User: The target is acyl-CoA thioester hydrolase.

Target sequence: MDHHNRHVYECQLRWGDMDALGHVNNGRYVDYLQDARVEFIFATASKAGVDTLETGLVVSRYEVQYRAPLHYRPEPVRIELWISEIKAASFTIDYEIVDLEPERRVYVQARSRLVPFDFDANRLRRITPAERAVLDGLVGA

Starting binder: MLAAVRRSFRDNGALVEMDAADPNLVRGTERARNRTSGKRYFTRIIARQDGDDLQVVVEIIYLGEFSPEERAAAREEAAEFRRRVFANL

Predicted starting complex, target first:
């Protein structure tokens, strides 16, 4: 399957996130994925002028596969992310943490399901038509 | 108290994130930019309710390399963001 319509986040590794073996602690990858997700939402919502996606989201599901250990280095690691599924009240972001050179090496593959939040009603809410249109444009693989 | 905090995050233009598995924790992330260099970063407040107390951590997520001066300015902005969020709580 061809990779397409993937957003790219260049992730700085944090020295304090390494375990005793010099690899990123498995629990810390979720923090890196969160940073990428926030940047993705800000970048996309701003372009579309649909600010409601920027207001509140609940993570209802995470899936993480650890494929290879990532050693500390000063150079950033690449995180690719895209929308993989949109339902009436949720959408799914897929992620890969990778290096491209000398060849593609995948460290982590992940998915998160996100549900919009209604602050006035203090509850989960459905995706609006305007939000759906933005998310449709971000579907990738 | 967390409901008031997450409304304040929203009112201050922050992206609010919650986890279904961790109901006592809320995160608010504000986009920011160094006024001189134009470099982008995020300021995140992590608030966790512990009984009647609220624990607050402030993080800065730099998008690229920042000089010591740029990092100092980001810390000042982060402190200002924290003050705005909690001003009326």
């Amino acid at each position: 399957m061809d990779h397409h319509n993937r957003h790219v986040y260049e992730c700085q590794l944090r020295w304090g996130d390494m375990d005793a073996l010099g690899h990123v602690n498995n629990g810390r990858y979720v923090d890196y994925l969160q940073d990428a997700r926030v940047e993705f939402i800000f970048a996309t919502a701003s372009k579309a002028g649909v600010d409601t996606l920027e207001t509140g989201l609940v993570v209802s599901r995470y899936e993480v596969q650890y494929r290879a250990p990532l050693h500390y280095r000063p150079e950033p690691v690449r995180i690719e992310l895209w929308i993989s599924e949109i339902k009436a009240a949720s959408f799914t972001i897929d992620y890969e943490i990778v290096d491209l050179e000398p060849e593609r090496r995948v460290y982590v593959q992940a998915r998160s399901r996100l549900v919009p939040f209604d602050f006035d009603a203090n509850r989960l809410r459905r995706i609006t038509p305007a939000e759906r249109a933005v998310l449709d444009g971000l579907v990738g693989a | 108290m967390l409901a008031a905090v997450r409304r304040s995050f929203r009112d201050n233009g922050a992206l609010v994130e919650m986890d279904a598995a961790d109901p006592n924790l809320v995160r608010g992330t504000e986009r920011a930019r160094n006024r001189t260099s134009g470099k982008r970063y995020f300021t995140r407040i992590i608030a966790r309710q512990d009984g009647d107390d609220l624990q607050v951590v402030v993080e800065i997520i730099y998008l690229g390399e920042f000089s010591p001066e740029e990092r100092a300015a980001a810390r000042e902005e982060a402190a200002e963001f924290r003050r705005r969020v909690f001003a009326n709580l």

Model: All structures and binding effects discussed here are computed predictions, not measurements.

User: What does M18Q/F42V do in the first trial?

Model: Predicted binding is far weaker, with no reliable pose. In the parent sequence, Met18 on binder strand 1 makes backbone hydrogen bonds with target Leu57 and Val59 and rests on Val58 and Phe117. Binder Phe42, on strand 3, covers the target's helical Val38, Glu39 and Phe42. Polar glutamine and smaller valine probably suit these largely hydrophobic patches poorly.

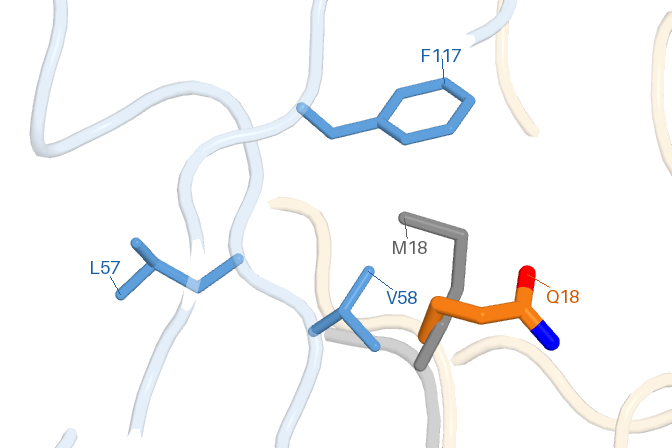
M18Q overlaid on the earlier pose near target Leu57, Val58 and Phe117, with the old side chain gray, the new one orange and target residues blue. Each close-up shows one of several predicted models, with close polar atoms joined by dashes; a bond that most other predictions lack is treated as absent in the text.

User: And R31T/L63I?

Model: It ranks much lower. On binder strand 2, Thr31 still touches target Phe42 but lacks arginine's salt bridge to Glu54, while loop residue Ile63 stays against target Tyr9. Binder Val16 also loses its backbone bond to Thr55, and binder Phe42 leaves Val38. Which loss matters is unclear.

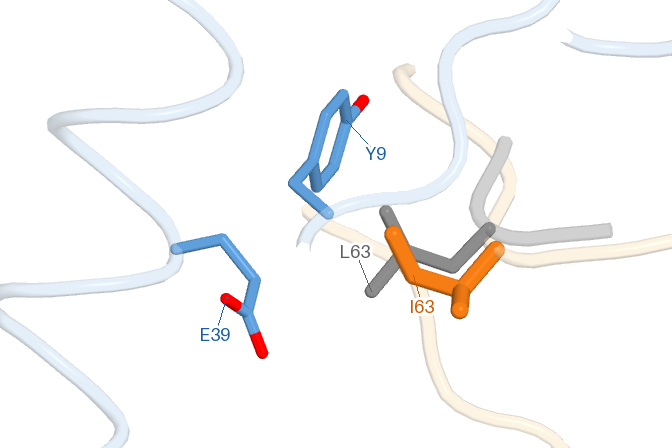
L63I with target Tyr9 and Glu39.

User: How does R6W/R27H fare?

Model: The pair is predicted to be deleterious. On binder helix 1, Trp6 keeps arginine's packing against target Phe117 and Phe119 but drops its hydrogen bond to Asn122. His27, on strand 2, hydrogen-bonds to target Gln34 instead of packing there, which may not offset that loss and the missing Val16 backbone bond to target Thr55.

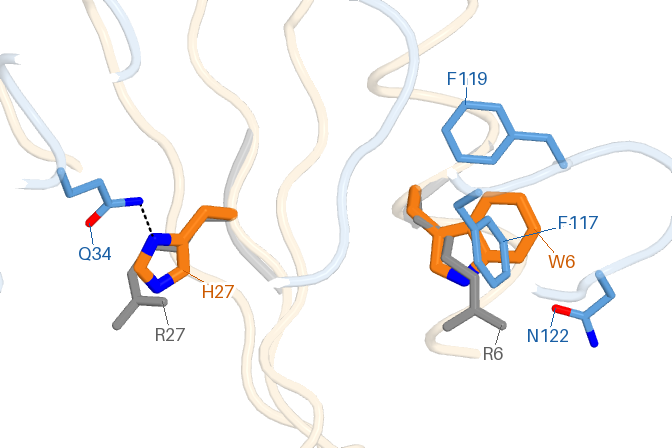
R6W/R27H with target Gln34, Phe117, Phe119 and Asn122.

User: What about R27L/F42T?

Model: It ranks far lower and has no dependable placement. Leucine puts a nonpolar group where binder Arg27 meets polar target Gln34, and small threonine probably cannot replace the binder ring lying over target Val38 and Phe42.

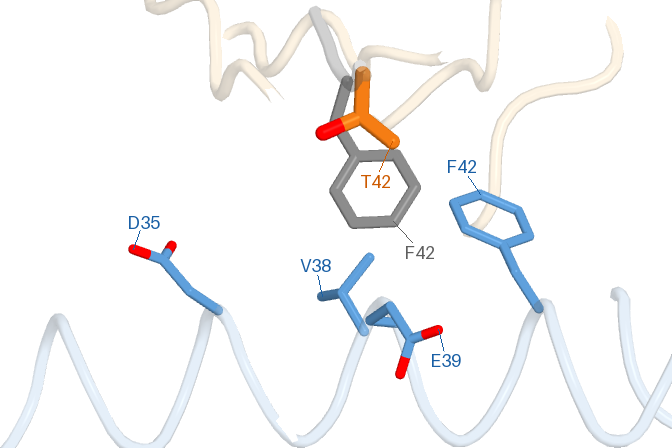
F42T with target Asp35, Val38, Glu39 and Phe42.

User: What happens with M18A/F42P?

Model: Predicted binding is much weaker. The binder takes a different pose, in which neither new residue keeps a lasting target contact. Alanine removes most of methionine's hydrophobic surface, and proline, lacking a backbone NH, may disrupt strand 3.

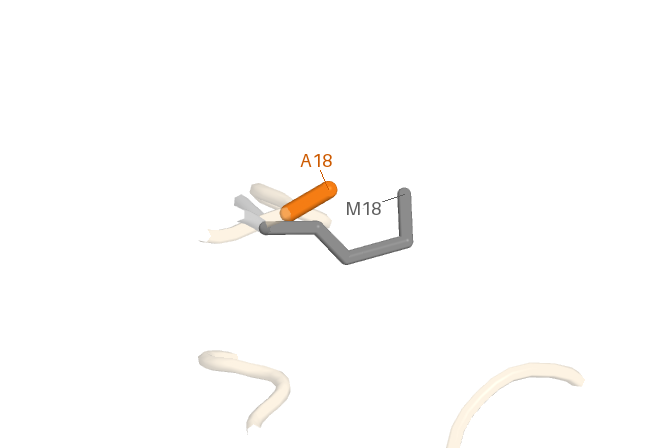
M18A, with the old binder overlaid on the new pose.

User: And A14P/L15V?

Model: This is predicted to be strongly deleterious, leaving the pose uncertain. Binder loop residue Ala14 only grazes target Glu54 and Thr55, but Leu15, on strand 1, nestles against Val38, Ile41, Phe42 and Glu54. Valine may be too short for that site, or proline may distort the approach to the strand.

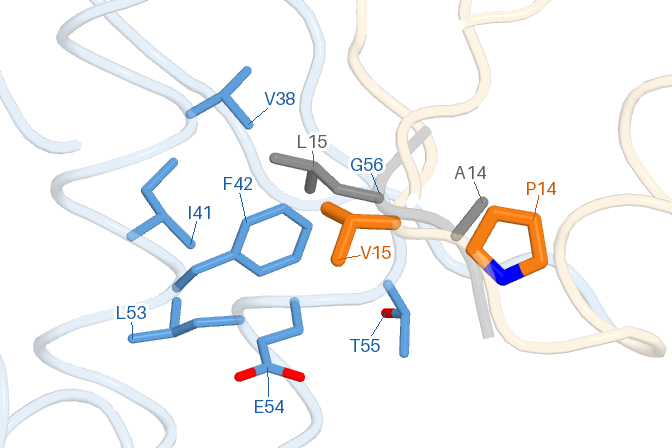
A14P/L15V overlaid on the earlier pose near target Val38, Ile41, Phe42, Glu54 and Thr55.

User: Where does R10A/E30W rank?

Model: Far lower. Arg10, on binder helix 1, lies against target Thr55 and Phe119 and forms a salt bridge with Asp120; alanine keeps none of this. Strand 2 position 30 has no stable target contact either way. The pose shifts, and binder Arg6, Leu15 and Val16 lose contacts, suggesting that Arg10 helps seat the binder.

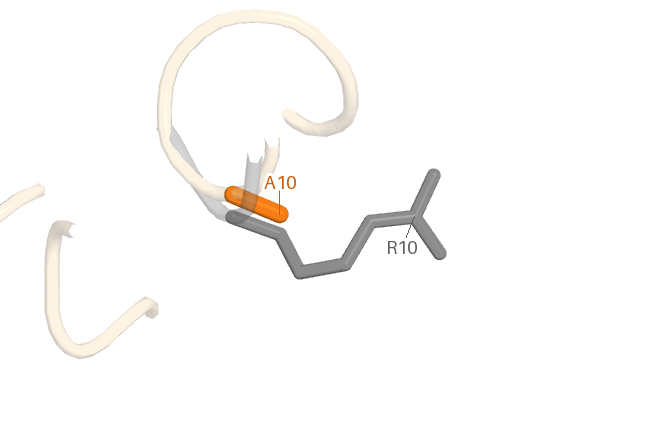
R10A, with the old binder overlaid on the new pose.

User: What does R10M/E17R give?

Model: Much weaker predicted binding, without a trustworthy pose. Glu17, on binder strand 1, hydrogen-bonds to target Gln34 and pairs with Arg37, which an arginine would probably repel. Methionine, meanwhile, has no charge to offer target Asp120.

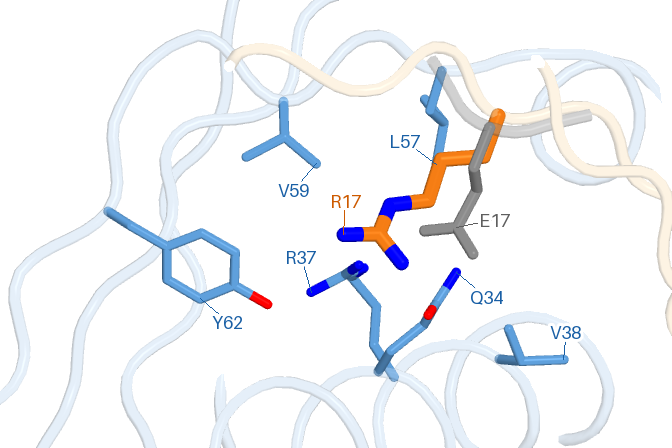
E17R overlaid on the earlier pose near target Gln34 and Arg37.

User: How about E17W/R31Y?

Model: These changes are predicted to be highly deleterious. Binder Trp17 packs against target Gln34, Val38, Leu57 and Val59 but gives up glutamate's hydrogen bond and salt bridge. Tyr31 keeps touching target Phe42 without the Glu54 bridge, and the two Phe42 rings separate. Added bulk apparently does not compensate.

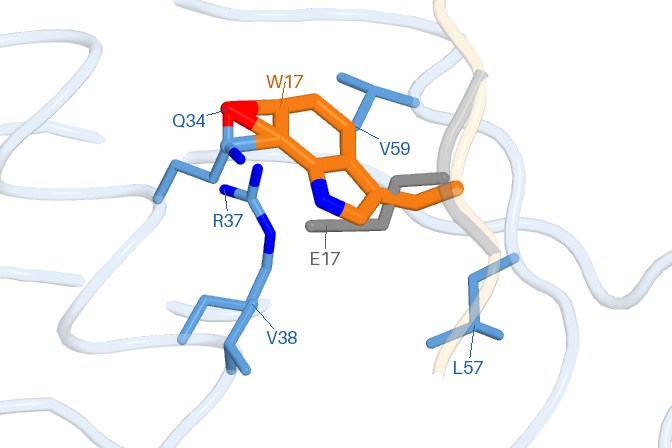
E17W with target Gln34, Arg37, Val38, Leu57 and Val59.

User: What is the outcome for E59R/I60V?

Model: Predicted binding is stronger, so this becomes the parent sequence. Neither of these strand 4 positions has a persistent target contact beforehand. Binder Arg59 now forms a salt bridge with target Asp31, despite the like-charged Arg14 nearby and the loss of binder Arg27's packing on Gln34. The bridge is a plausible cause, though Val60, still without contacts, could act through the fold.

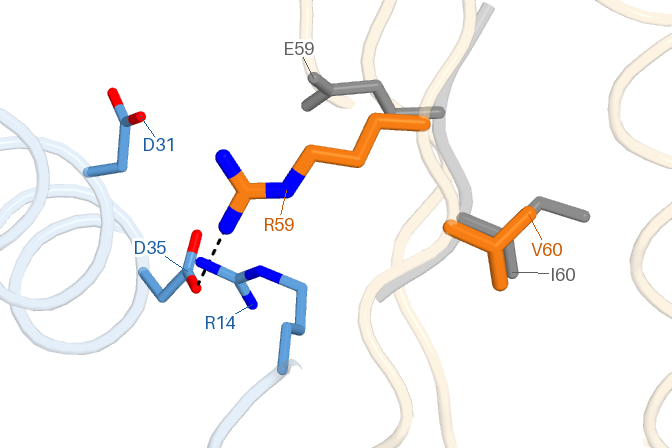
E59R/I60V with target Arg14, Asp31 and Asp35.

User: And R10M/E17N on that parent sequence?

Model: It ranks much lower, with no well-defined pose. Binder Arg10 rests on target Phe119 here, and methionine removes its charge. Asparagine is shorter than Glu17 and neutral, so it cannot keep the salt bridge to target Arg37.

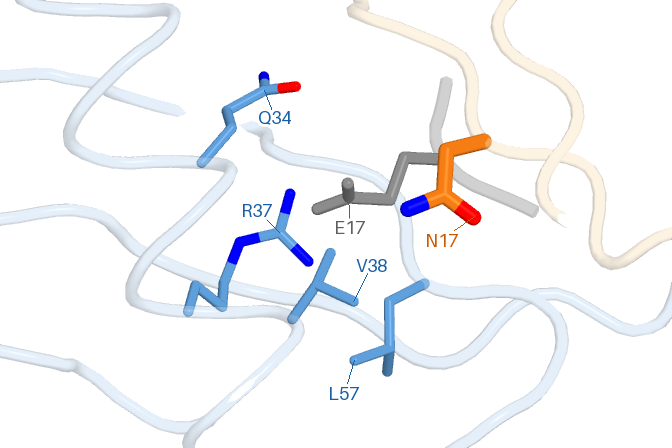
E17N with target Gln34, Arg37, Val38 and Leu57.

User: What about M18I/R31H?

Model: Predicted binding is weaker. Binder Ile18 preserves methionine's backbone bonds and its packing on target Val58 and Phe117, and His31 still meets target Phe42. The salt bridges to target Glu54 and, from binder Arg59, to Asp31 disappear; the latter loss may contribute.

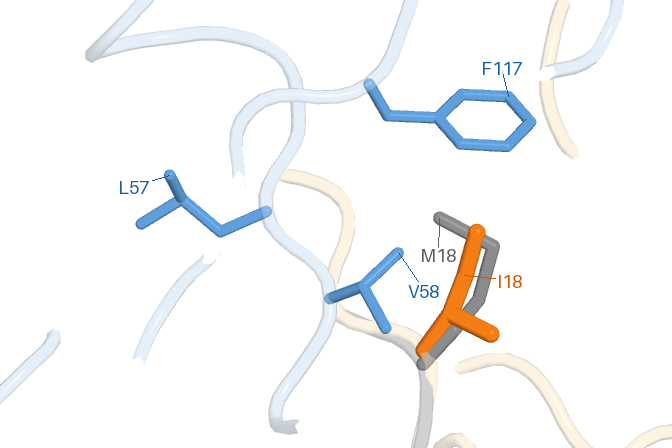
M18I with target Leu57, Val58 and Phe117.

User: How does R31P/V57S do?

Model: It is predicted to be beneficial and becomes the parent sequence. Binder Pro31 retains the contact with target Phe42 without the Glu54 salt bridge, so that bridge appears dispensable. Position 57, on binder strand 4, has no regular target contact before or after, while binder Arg7 newly packs against Phe119. The contacts do not clearly explain the gain.

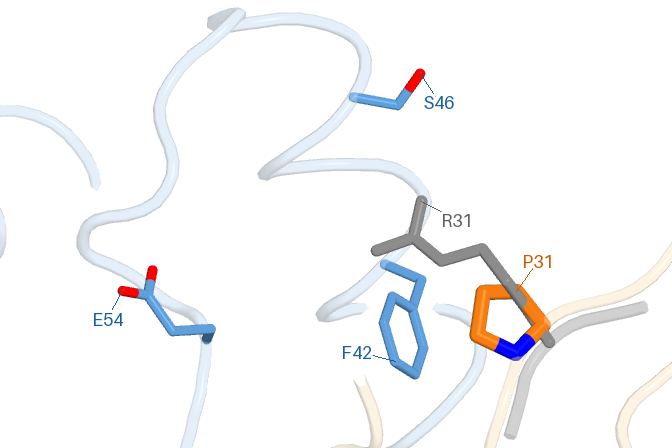
R31P with target Phe42, Ser46 and Glu54.

User: And S37T/V56P?

Model: The pair is predicted to be about neutral and is not carried forward. Neither binder position, 37 in a loop or 56 on strand 4, consistently touches the target. Binder Arg7 loses its Phe119 contact at little apparent cost.

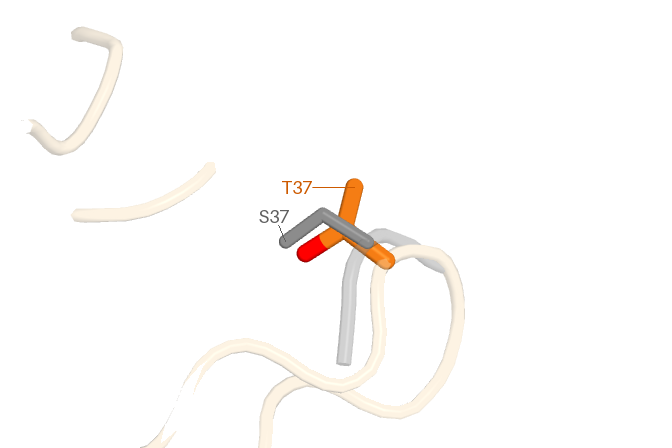
Close-up of S37T.

User: What follows from V16A/E17K?

Model: Far weaker predicted binding and an unresolved pose. Val16, on binder strand 1, makes backbone bonds with target Thr55 and Leu57 and packs against Thr55 and Phe119. Alanine offers less surface and favors strands less, while Lys17 probably repels target Arg37.

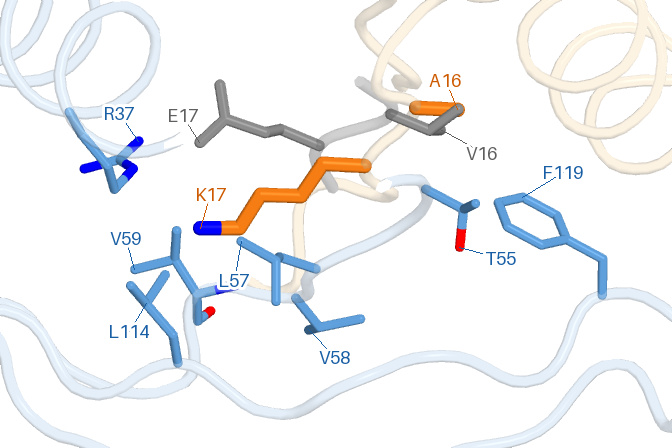
V16A/E17K overlaid on the earlier pose near target Arg37, Thr55, Leu57 and Phe119.

User: How does R10Q/G13F compare?

Model: It ranks far lower. Binder Gln10 keeps target Phe119 but loses Thr55 and the Asp120 salt bridge. Loop residue Gly13 just brushes target Phe42, and phenylalanine finds no lasting contact. Binder Arg6 also loses Phe117, Phe119 and Asn122, suggesting that helix 1 loosens despite new packing elsewhere.

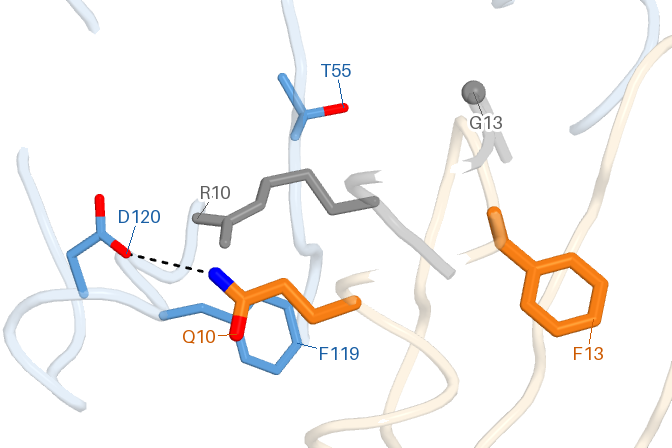
R10Q/G13F with target Thr55, Phe119 and Asp120.

User: What about A14G/E17K?

Model: It is predicted to be strongly deleterious, with no credible pose. Binder Ala14 hardly reaches target Thr55, so charge reversal beside target Arg37 seems the likelier cause, although glycine could loosen the loop.

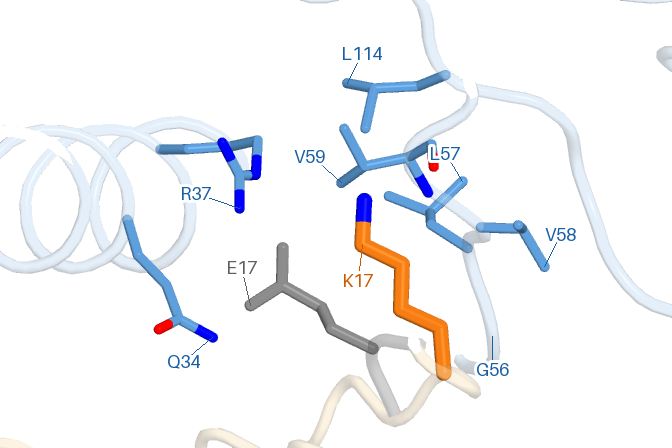
E17K overlaid on the earlier pose near target Gln34 and Arg37.

User: And R10L/E17N?

Model: Predicted binding is much weaker, and no pose is well supported. Neutral leucine and asparagine cannot form the salt bridges to target Asp120 and Arg37, which plausibly anchor helix 1 and strand 1.

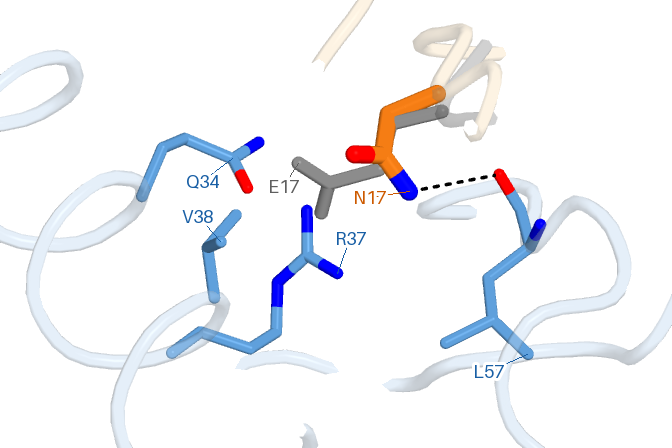
E17N with target Gln34, Arg37, Val38 and Leu57.

User: What does R6A/F42L do?

Model: It ranks lower. Binder Ala6 keeps target Phe119 but loses Phe117 and Asn122, and Leu42 keeps Val38 but loses Glu39 and target Phe42. The backbone bond to target Thr55 and the Asp31 salt bridge also go. The smaller side chains probably cover too little surface.

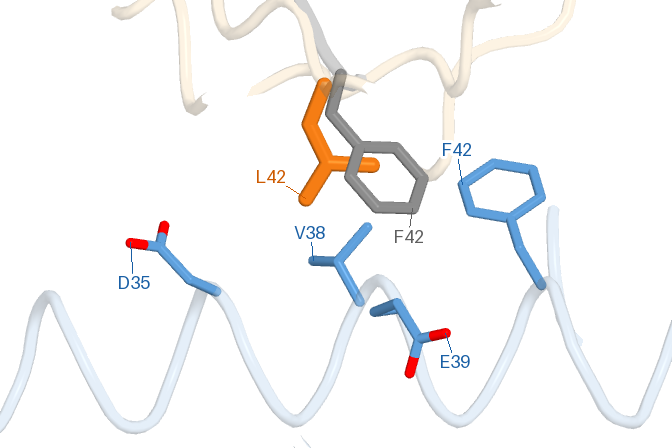
F42L with target Asp35, Val38, Glu39 and Phe42.

User: Which design is best overall, and what does this target want?

Model: The best carries R31P/V57S/E59R/I60V and ranks higher than the start, with a confidently predicted interface.

Final binder: MLAAVRRSFRDNGALVEMDAADPNLVRGTEPARNRTSGKRYFTRIIARQDGDDLQVSVRVIYLGEFSPEERAAAREEAAEFRRRVFANL

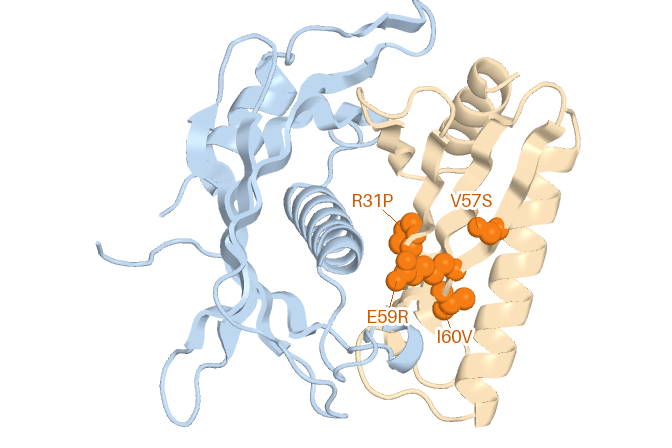
The final complex, with the target pale blue, the binder pale orange and side chains that differ from the start as orange spheres.

The predictions favor a binder whose Val16, Met18 and Ala20 pair through the backbone with target Thr55, Leu57 and Val59. Hydrophobic side chains flank this pairing: binder Leu15 and Phe42 over target Val38 and Phe42, Val16 against Phe119, and Met18 against Val58 and Phe117.

They also favor matched charges: binder Glu17 opposite target Arg37, Arg10 opposite Asp120, and Arg59 opposite Asp31. Binder Arg6 supplies both length to pack on Phe117 and Phe119 and a polar tip for Asn122. Binder position 31 can do without a charge, though only proline appears in an improved design.

The predictions argue against shrinking the hydrophobic anchors, removing the charge at binder position 10, or neutralizing or reversing it at 17. Because every trial pairs two changes, these preferences for individual residues remain inferences.